Biochemist: The target is the archaeal addiction module toxin RelE: MYTDIYSEEITKKLAKLKKKDQKQYEKVLKKIDQILDNPQHRYKELHFIMKGVKRVHIGHFVLVFKINHINKIISFEDYDHHDNIYL

The starting minibinder is: MKKSKRFVNPTKNVFFDHFDEILKQLKQIKDLKVGEKLFLDVKDKTFEFEVLEYDGKIAFKLLKIKN

Modelled complex:
């Protein structure tokens, strides 16, 4: 139901991840599918100041996304190690 | 066009396998119009995209991949 849109940044990172770690790449894609299947879930925000920017953990990595319920769009913005995301 | 690009419906393995060349070809296109279809030949495949605009950015919707 929701449209999935990807930033250039996350697209580059997923393409690289597929080459470096196929198993982790598959985990990320499965999580993306889960998020698309459950857009009404109350996902945690990346930072309390950054309203509307959501995150989920995949091991030591973080998937960053936004949900637009009016246009029914989930925008996947970044995927990186938690040390790099919160900077 | 210097705005950051976005991709709609790209989660096919073949797309990611060829992403570096796809991006290189997309950067060379000078006159993108919203609603335009693009056909990119990468190796033995043709990637068909529709040009959209979302949140002030150009987006490329992957429609199909043909051998």
């Amino acid at each position: 139901m929701y449209t999935d849109i990807y930033s250039e940044e996350i697209t580059k990172k997923l393409a690289k991840l597929k080459k470096k770690d196929q198993k982790q790449y598959e985990k990320v894609l499965k999580k993306i599918d889960q998020i698309l299947d459950n857009p009404q879930h109350r996902y945690k925000e990346l930072h309390f100041i950054m309203k509307g920017v959501k995150r989920v953990h995949i091991g030591h990595f973080v998937l960053v996304f936004k949900i637009n319920h009016i246009n029914k769009i989930i925008s996947f913005e970044d995927y990186d190690h938690h040390d790099n995301i919160y900077l | 066009m210097k705005k950051s690009k976005r991709f709609v419906n790209p989660t096919k393995n073949v797309f990611f396998d060829h992403f570096d060349e796809i991006l290189k070809q997309l950067k060379q296109i000078k006159d993108l119009k919203v609603g335009e279809k693009l056909f990119l030949d990468v190796k033995d495949k043709t990637f068909e995209f529709e040009v959209l605009e979302y949140d002030g950015k150009i987006a490329f919707k992957l429609l199909k991949i043909k051998n």

Structural biologist: All structures and binding effects here are predictions from modelled interfaces, not measurements.

Biochemist: The first design makes binder substitutions R6M and F15R. Strand residue R6 contacts target I5, S7, S75 and E77, while helical F15 touches target T11. Do they improve binding?

Structural biologist: No, predicted binding falls. M6 only grazes the target, and R15 moves to target Y25, L29 and D33. Lost packing may outweigh the new salt bridge to D33. The start remains the working design.

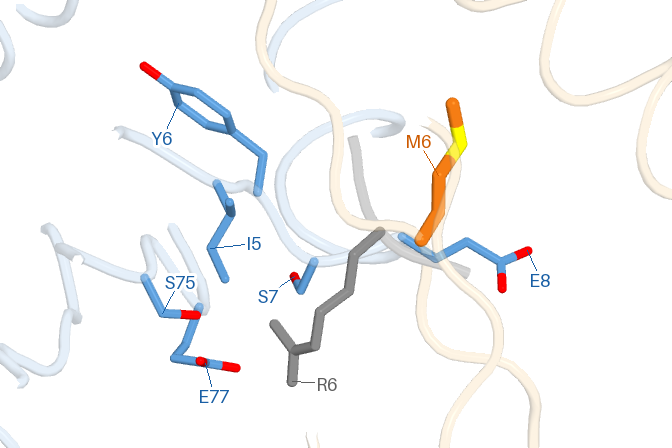
R6M near target I5, S7 and E77, with the old side chain gray, the new orange and target residues blue. In every panel, a dashed line is a polar contact in that particular model; a bond that most other predictions lack is treated as absent in the text.

Biochemist: What about R6P with F7L? Binder F7 pairs backbones with target Y6 and rests against target T11.

Structural biologist: The predicted impact is strongly negative. The binder shifts, losing backbone bonds to target D4, Y6 and E8. Proline lacks an amide hydrogen and may disrupt the strand pairing, though leucine could contribute.

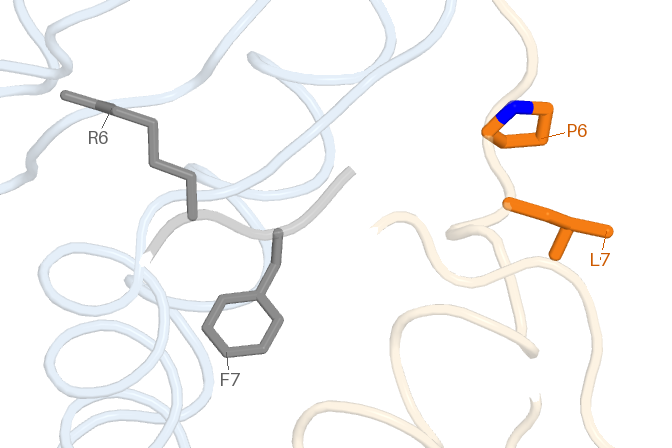
R6P and F7L, with the old binder overlaid on the new pose.

Biochemist: How do R6Y, K12R and L23I affect binding? Besides replacing R6, they change loop residue K12, which has no stable contact, and helical L23, which touches target E8.

Structural biologist: Positively, in the model, making this the working design. Binder Y6 pairs backbones with target Y6, and I23 still touches target E8. R12 forms salt bridges with target D4 and D33, an acidic pair suited to arginine. The credit can't be divided.

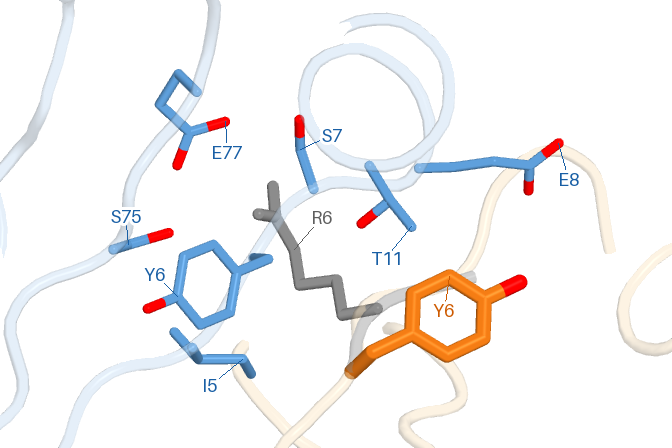
R6Y near target Y6, S7 and E8.

Biochemist: Would K5Y, Y54E and A59N be preferred? Binder loop residue K5 now contacts target I5, S75 and E77. On the binder's strands, Y54 covers target I5 and I73, and A59 brushes I5.

Structural biologist: No, the working design is predicted to bind far better. Y5 pairs backbones with target E8 and N59 touches target I5, but E54 hardly reaches either isoleucine. A charge probably suits that hydrophobic patch poorly.

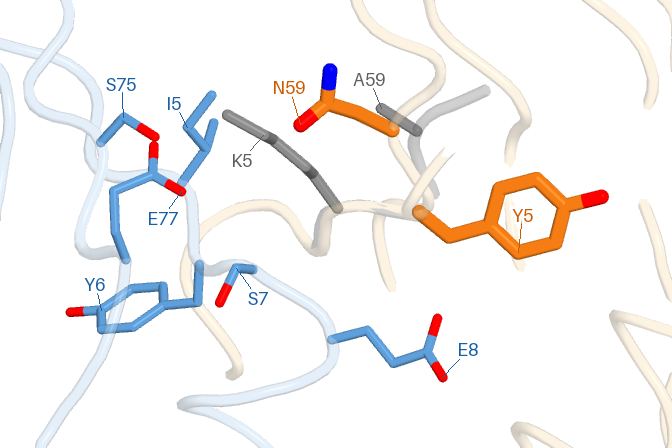
K5Y and A59N near target I5, E8 and E77.

Biochemist: True or false: R12Q with F16W weakens binding. R12 holds those salt bridges, and helical F16 nestles among target T11, L14, A15 and Y25.

Structural biologist: True, and greatly, as modelled. The pose moves, Q12 disengages, and W16 keeps only target T11 and A15. Tryptophan may be too bulky there, though the lost salt bridges could also matter.

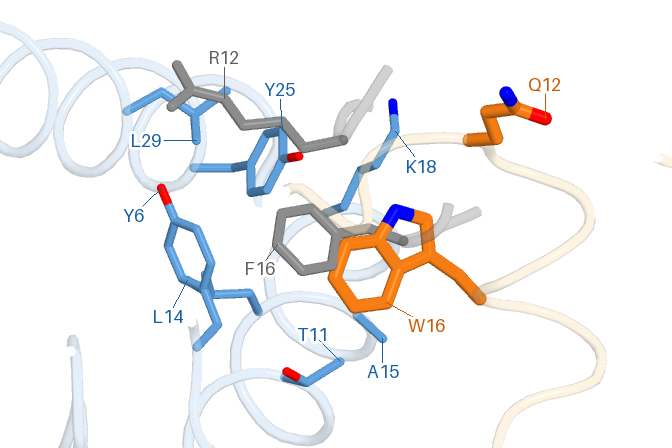
F16W and R12Q near target T11, A15 and Y25.

Biochemist: Do K5F and D20L improve binding? K5 forms a salt bridge with target E77, and helical D20 forms one with target K19.

Structural biologist: Yes, predicted binding rises, and this becomes the working design. Both bridges go and the pose shifts. F5 hydrogen-bonds to target E8 through its backbone, while L20 has no lasting contact. Binder Y6 now lies along target I5, Y6 and S7, so better strand seating may explain the gain.

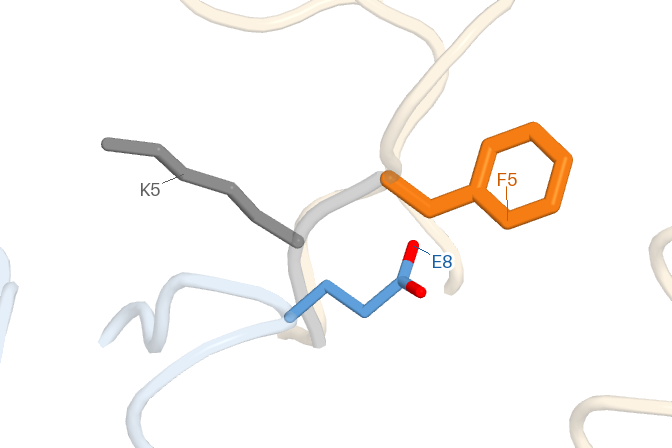
K5F beside target E8, with the old binder overlaid on the new pose.

Biochemist: What is the impact of F7I and F19Q? F7 leans on target E8 and T11, and helical F19 on target T11, K12 and A15.

Structural biologist: Very negative, most likely. I7 keeps its backbone pairing but loses the packing, and Q19 loses target K12. Isoleucine may lack the ring's reach, but neither substitution is isolated.

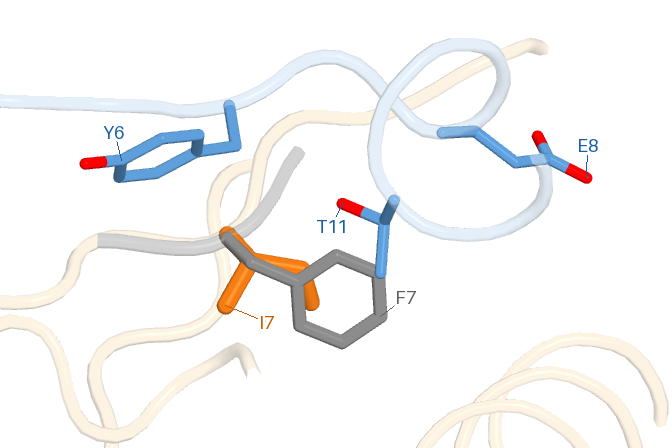
F7I near target Y6, E8 and T11.

Biochemist: How do F16L, D17W and F19N affect binding? Both phenylalanines lie against the target's helix, and binder D17 forms a salt bridge with target K18.

Structural biologist: Very negatively, by prediction. The binder shifts and none of the new residues holds a contact. Removing two rings and a charge pair probably unseats its helix.

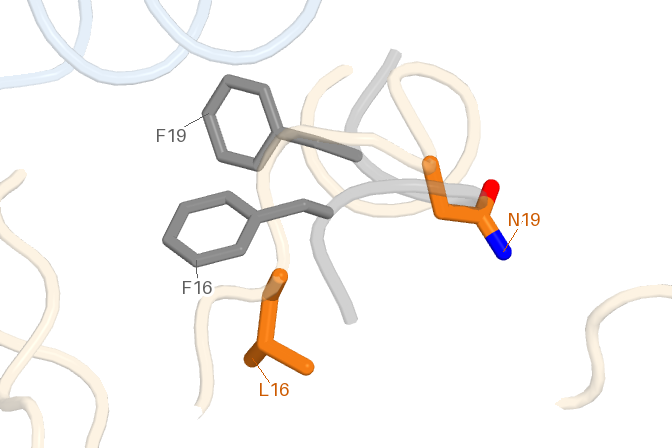
F16L and F19N, with the old binder overlaid on the new pose.

Biochemist: Would Y6W with F19Y be preferred? Binder Y6 lines the target's strand and hydrogen-bonds to its E77, while F19 covers target T11, K12 and A15.

Structural biologist: No, the working design is expected to bind much better. Y19 keeps the same partners, and W6 packs broadly but loses the hydrogen bond. Tyrosine's hydroxyl may matter at position 6, although the contacts hardly explain so large a drop.

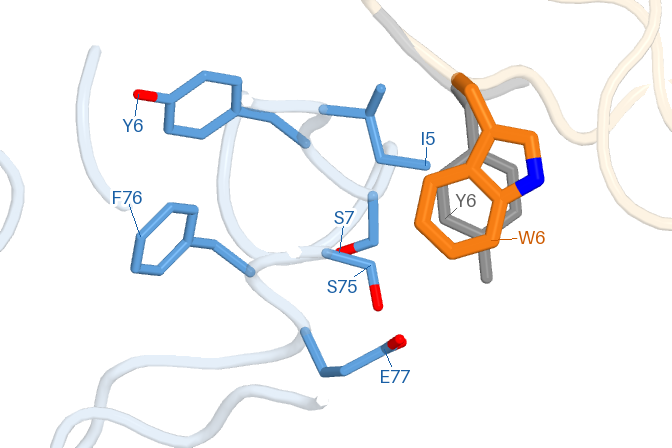
Y6W near target I5, S75 and E77.

Biochemist: True or false: F7H with P10N weakens binding. F7 pairs backbones with target Y6, and loop residue P10 rests on that tyrosine.

Structural biologist: True, in the prediction. The pose shifts, H7 bonds to the backbone of target D4 instead, and N10 detaches. These polar replacements seem to give up useful packing.

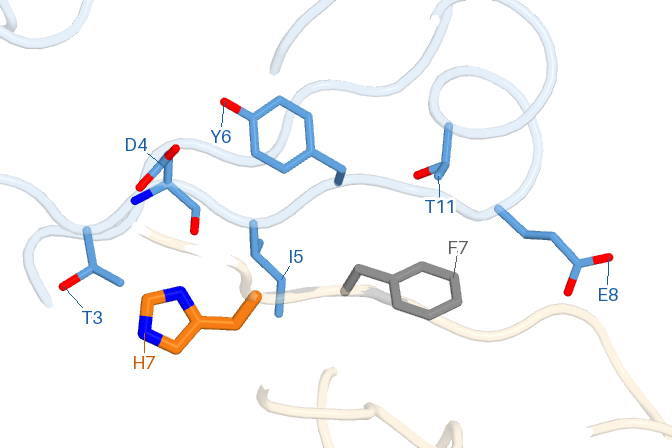
F7H near target D4, Y6 and T11.

Biochemist: Do N9H and F19A improve binding? Loop residue N9 hydrogen-bonds to target D4, including backbone to backbone, and F19 sits on the target's helix.

Structural biologist: No, predicted binding stays about level, so the working design stands. H9 keeps those bonds. A19 scarcely touches, but binder L20 moves onto target K12 and A15, perhaps compensating. F19 therefore looks dispensable, which casts suspicion on its companion substitutions in the earlier losses.

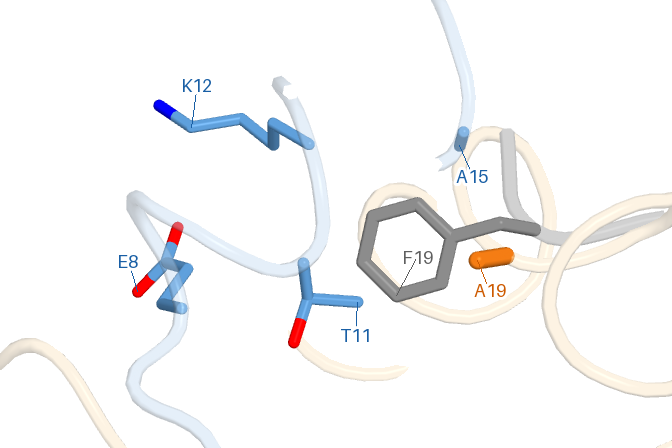
F19A near target T11, K12 and A15.

Biochemist: What is the impact of N9P, K37I and D55E? N9 bonds to target D4, while strand residue K37 and loop residue D55 have no regular partners.

Structural biologist: Negligible, most likely. P9 trades those bonds for packing on target Y6, and I37 stays clear. E55 pairs with target K66 but nears the like-charged E77, so gains and losses may cancel.

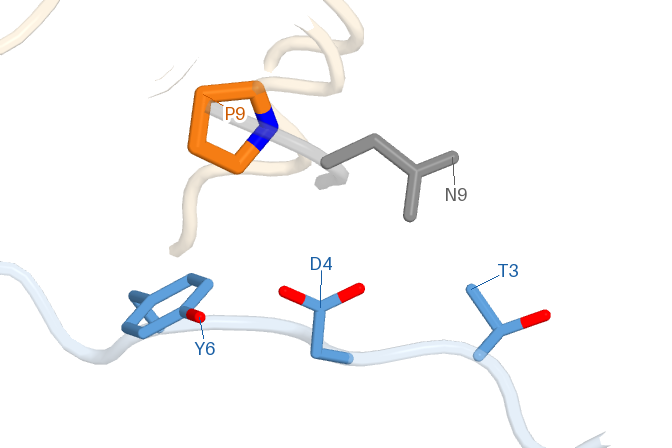
N9P near target D4 and Y6.

Biochemist: How do K27R, Q28E and L62E affect binding? Helical K27 forms a salt bridge with target E8, and the other two lie off the interface.

Structural biologist: They hardly do, in the model. R27 preserves the bridge and neither glutamate engages the target. Either positive side chain seems to serve.

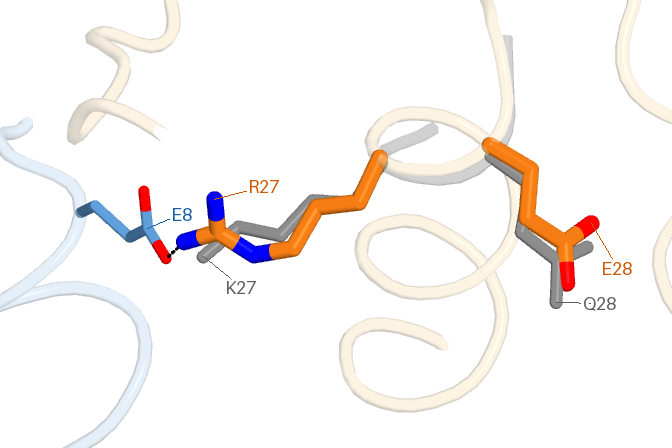
K27R and Q28E, with target E8.

Biochemist: Would K27R be preferred alongside F15T? Binder F15 touches just target T11.

Structural biologist: No, the working design is predicted to bind far better. R27 keeps its bridge, but T15 loses contact and the pose shifts. Since K27R was tolerated before, F15T is the likelier cause. The ring may also brace the binder's own fold.

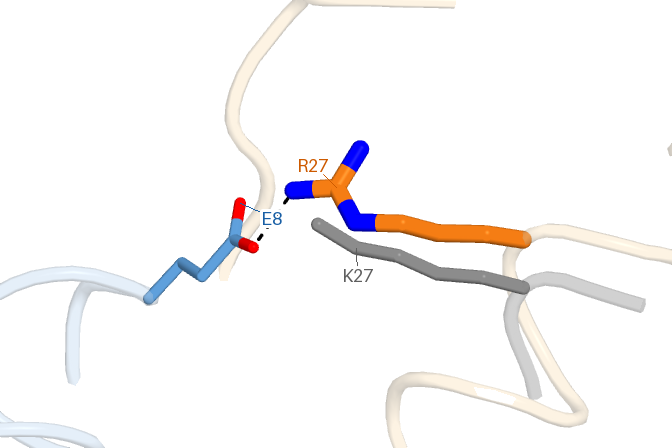
K27R beside target E8.

Biochemist: True or false: V8M, N13F and D17L weaken binding. Strand residue V8 touches target I5, helical N13 hydrogen-bonds to target Y25, and both N13 and D17 contact target K18.

Structural biologist: True, as computed. M8 still touches target I5, but F13 loses the hydrogen bond and L17 the salt bridge. The surface around target K18 and Y25 probably prefers polar partners.

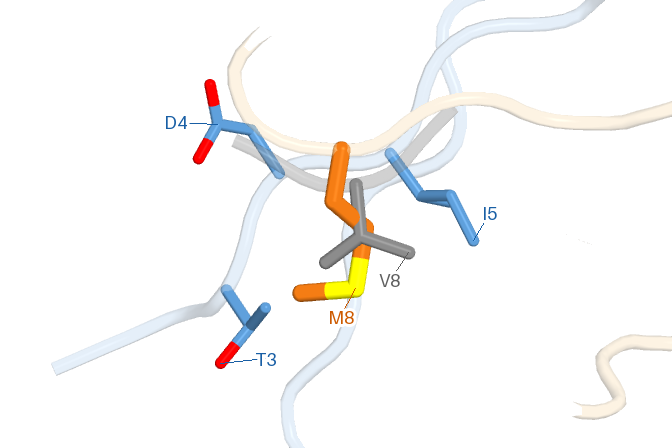
V8M near target D4 and I5.

Biochemist: Do N9P, N13D and D55E improve binding? N9 bonds to target D4, N13 meets target K18 and Y25, and D55 is free.

Structural biologist: No, predicted binding is about the same. P9 and E55 behave as before, and D13 keeps both of asparagine's contacts, suggesting that a small polar residue suffices.

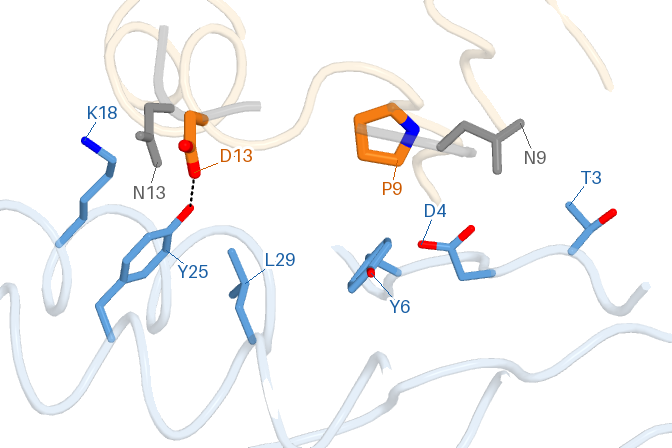
N13D and N9P near target Y6, K18 and Y25.

Biochemist: Which design is best overall?

Structural biologist: The one carrying K5F, R6Y, K12R, D20L and L23I, predicted to bind far better than the start: MKKSFYFVNPTRNVFFDHFLEIIKQLKQIKDLKVGEKLFLDVKDKTFEFEVLEYDGKIAFKLLKIKN

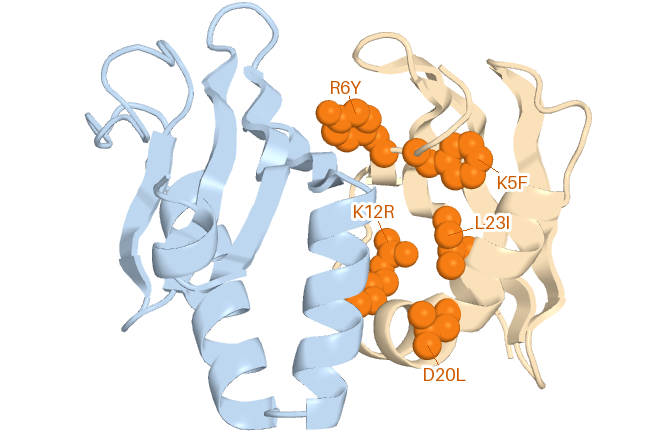
The final complex, with the target pale blue, the binder pale orange and substituted side chains as orange spheres.

Biochemist: So what does this target want from a binder?

Structural biologist: The predictions favor a strand that pairs backbones with target D4, Y6 and E8, carrying F5, Y6 and F7, with the tyrosine reaching target E77. On the binder's helix, they favor F15 and F16 against the surface around target T11, a small polar residue at 13, acidic D17 for target K18, and a positive residue at 27 for target E8. Binder Y54 covers target I5 and I73.

Positions 9 and 19 look flexible, and R12 has no stable contact in the final pose. The predictions discourage proline at 6, tryptophan at 6 or 16, losing the phenylalanines at 7, 15 or 16, hydrophobic residues at 13 and 17, and a charge at 54. Since substitutions always come in groups, each of these preferences is an inference.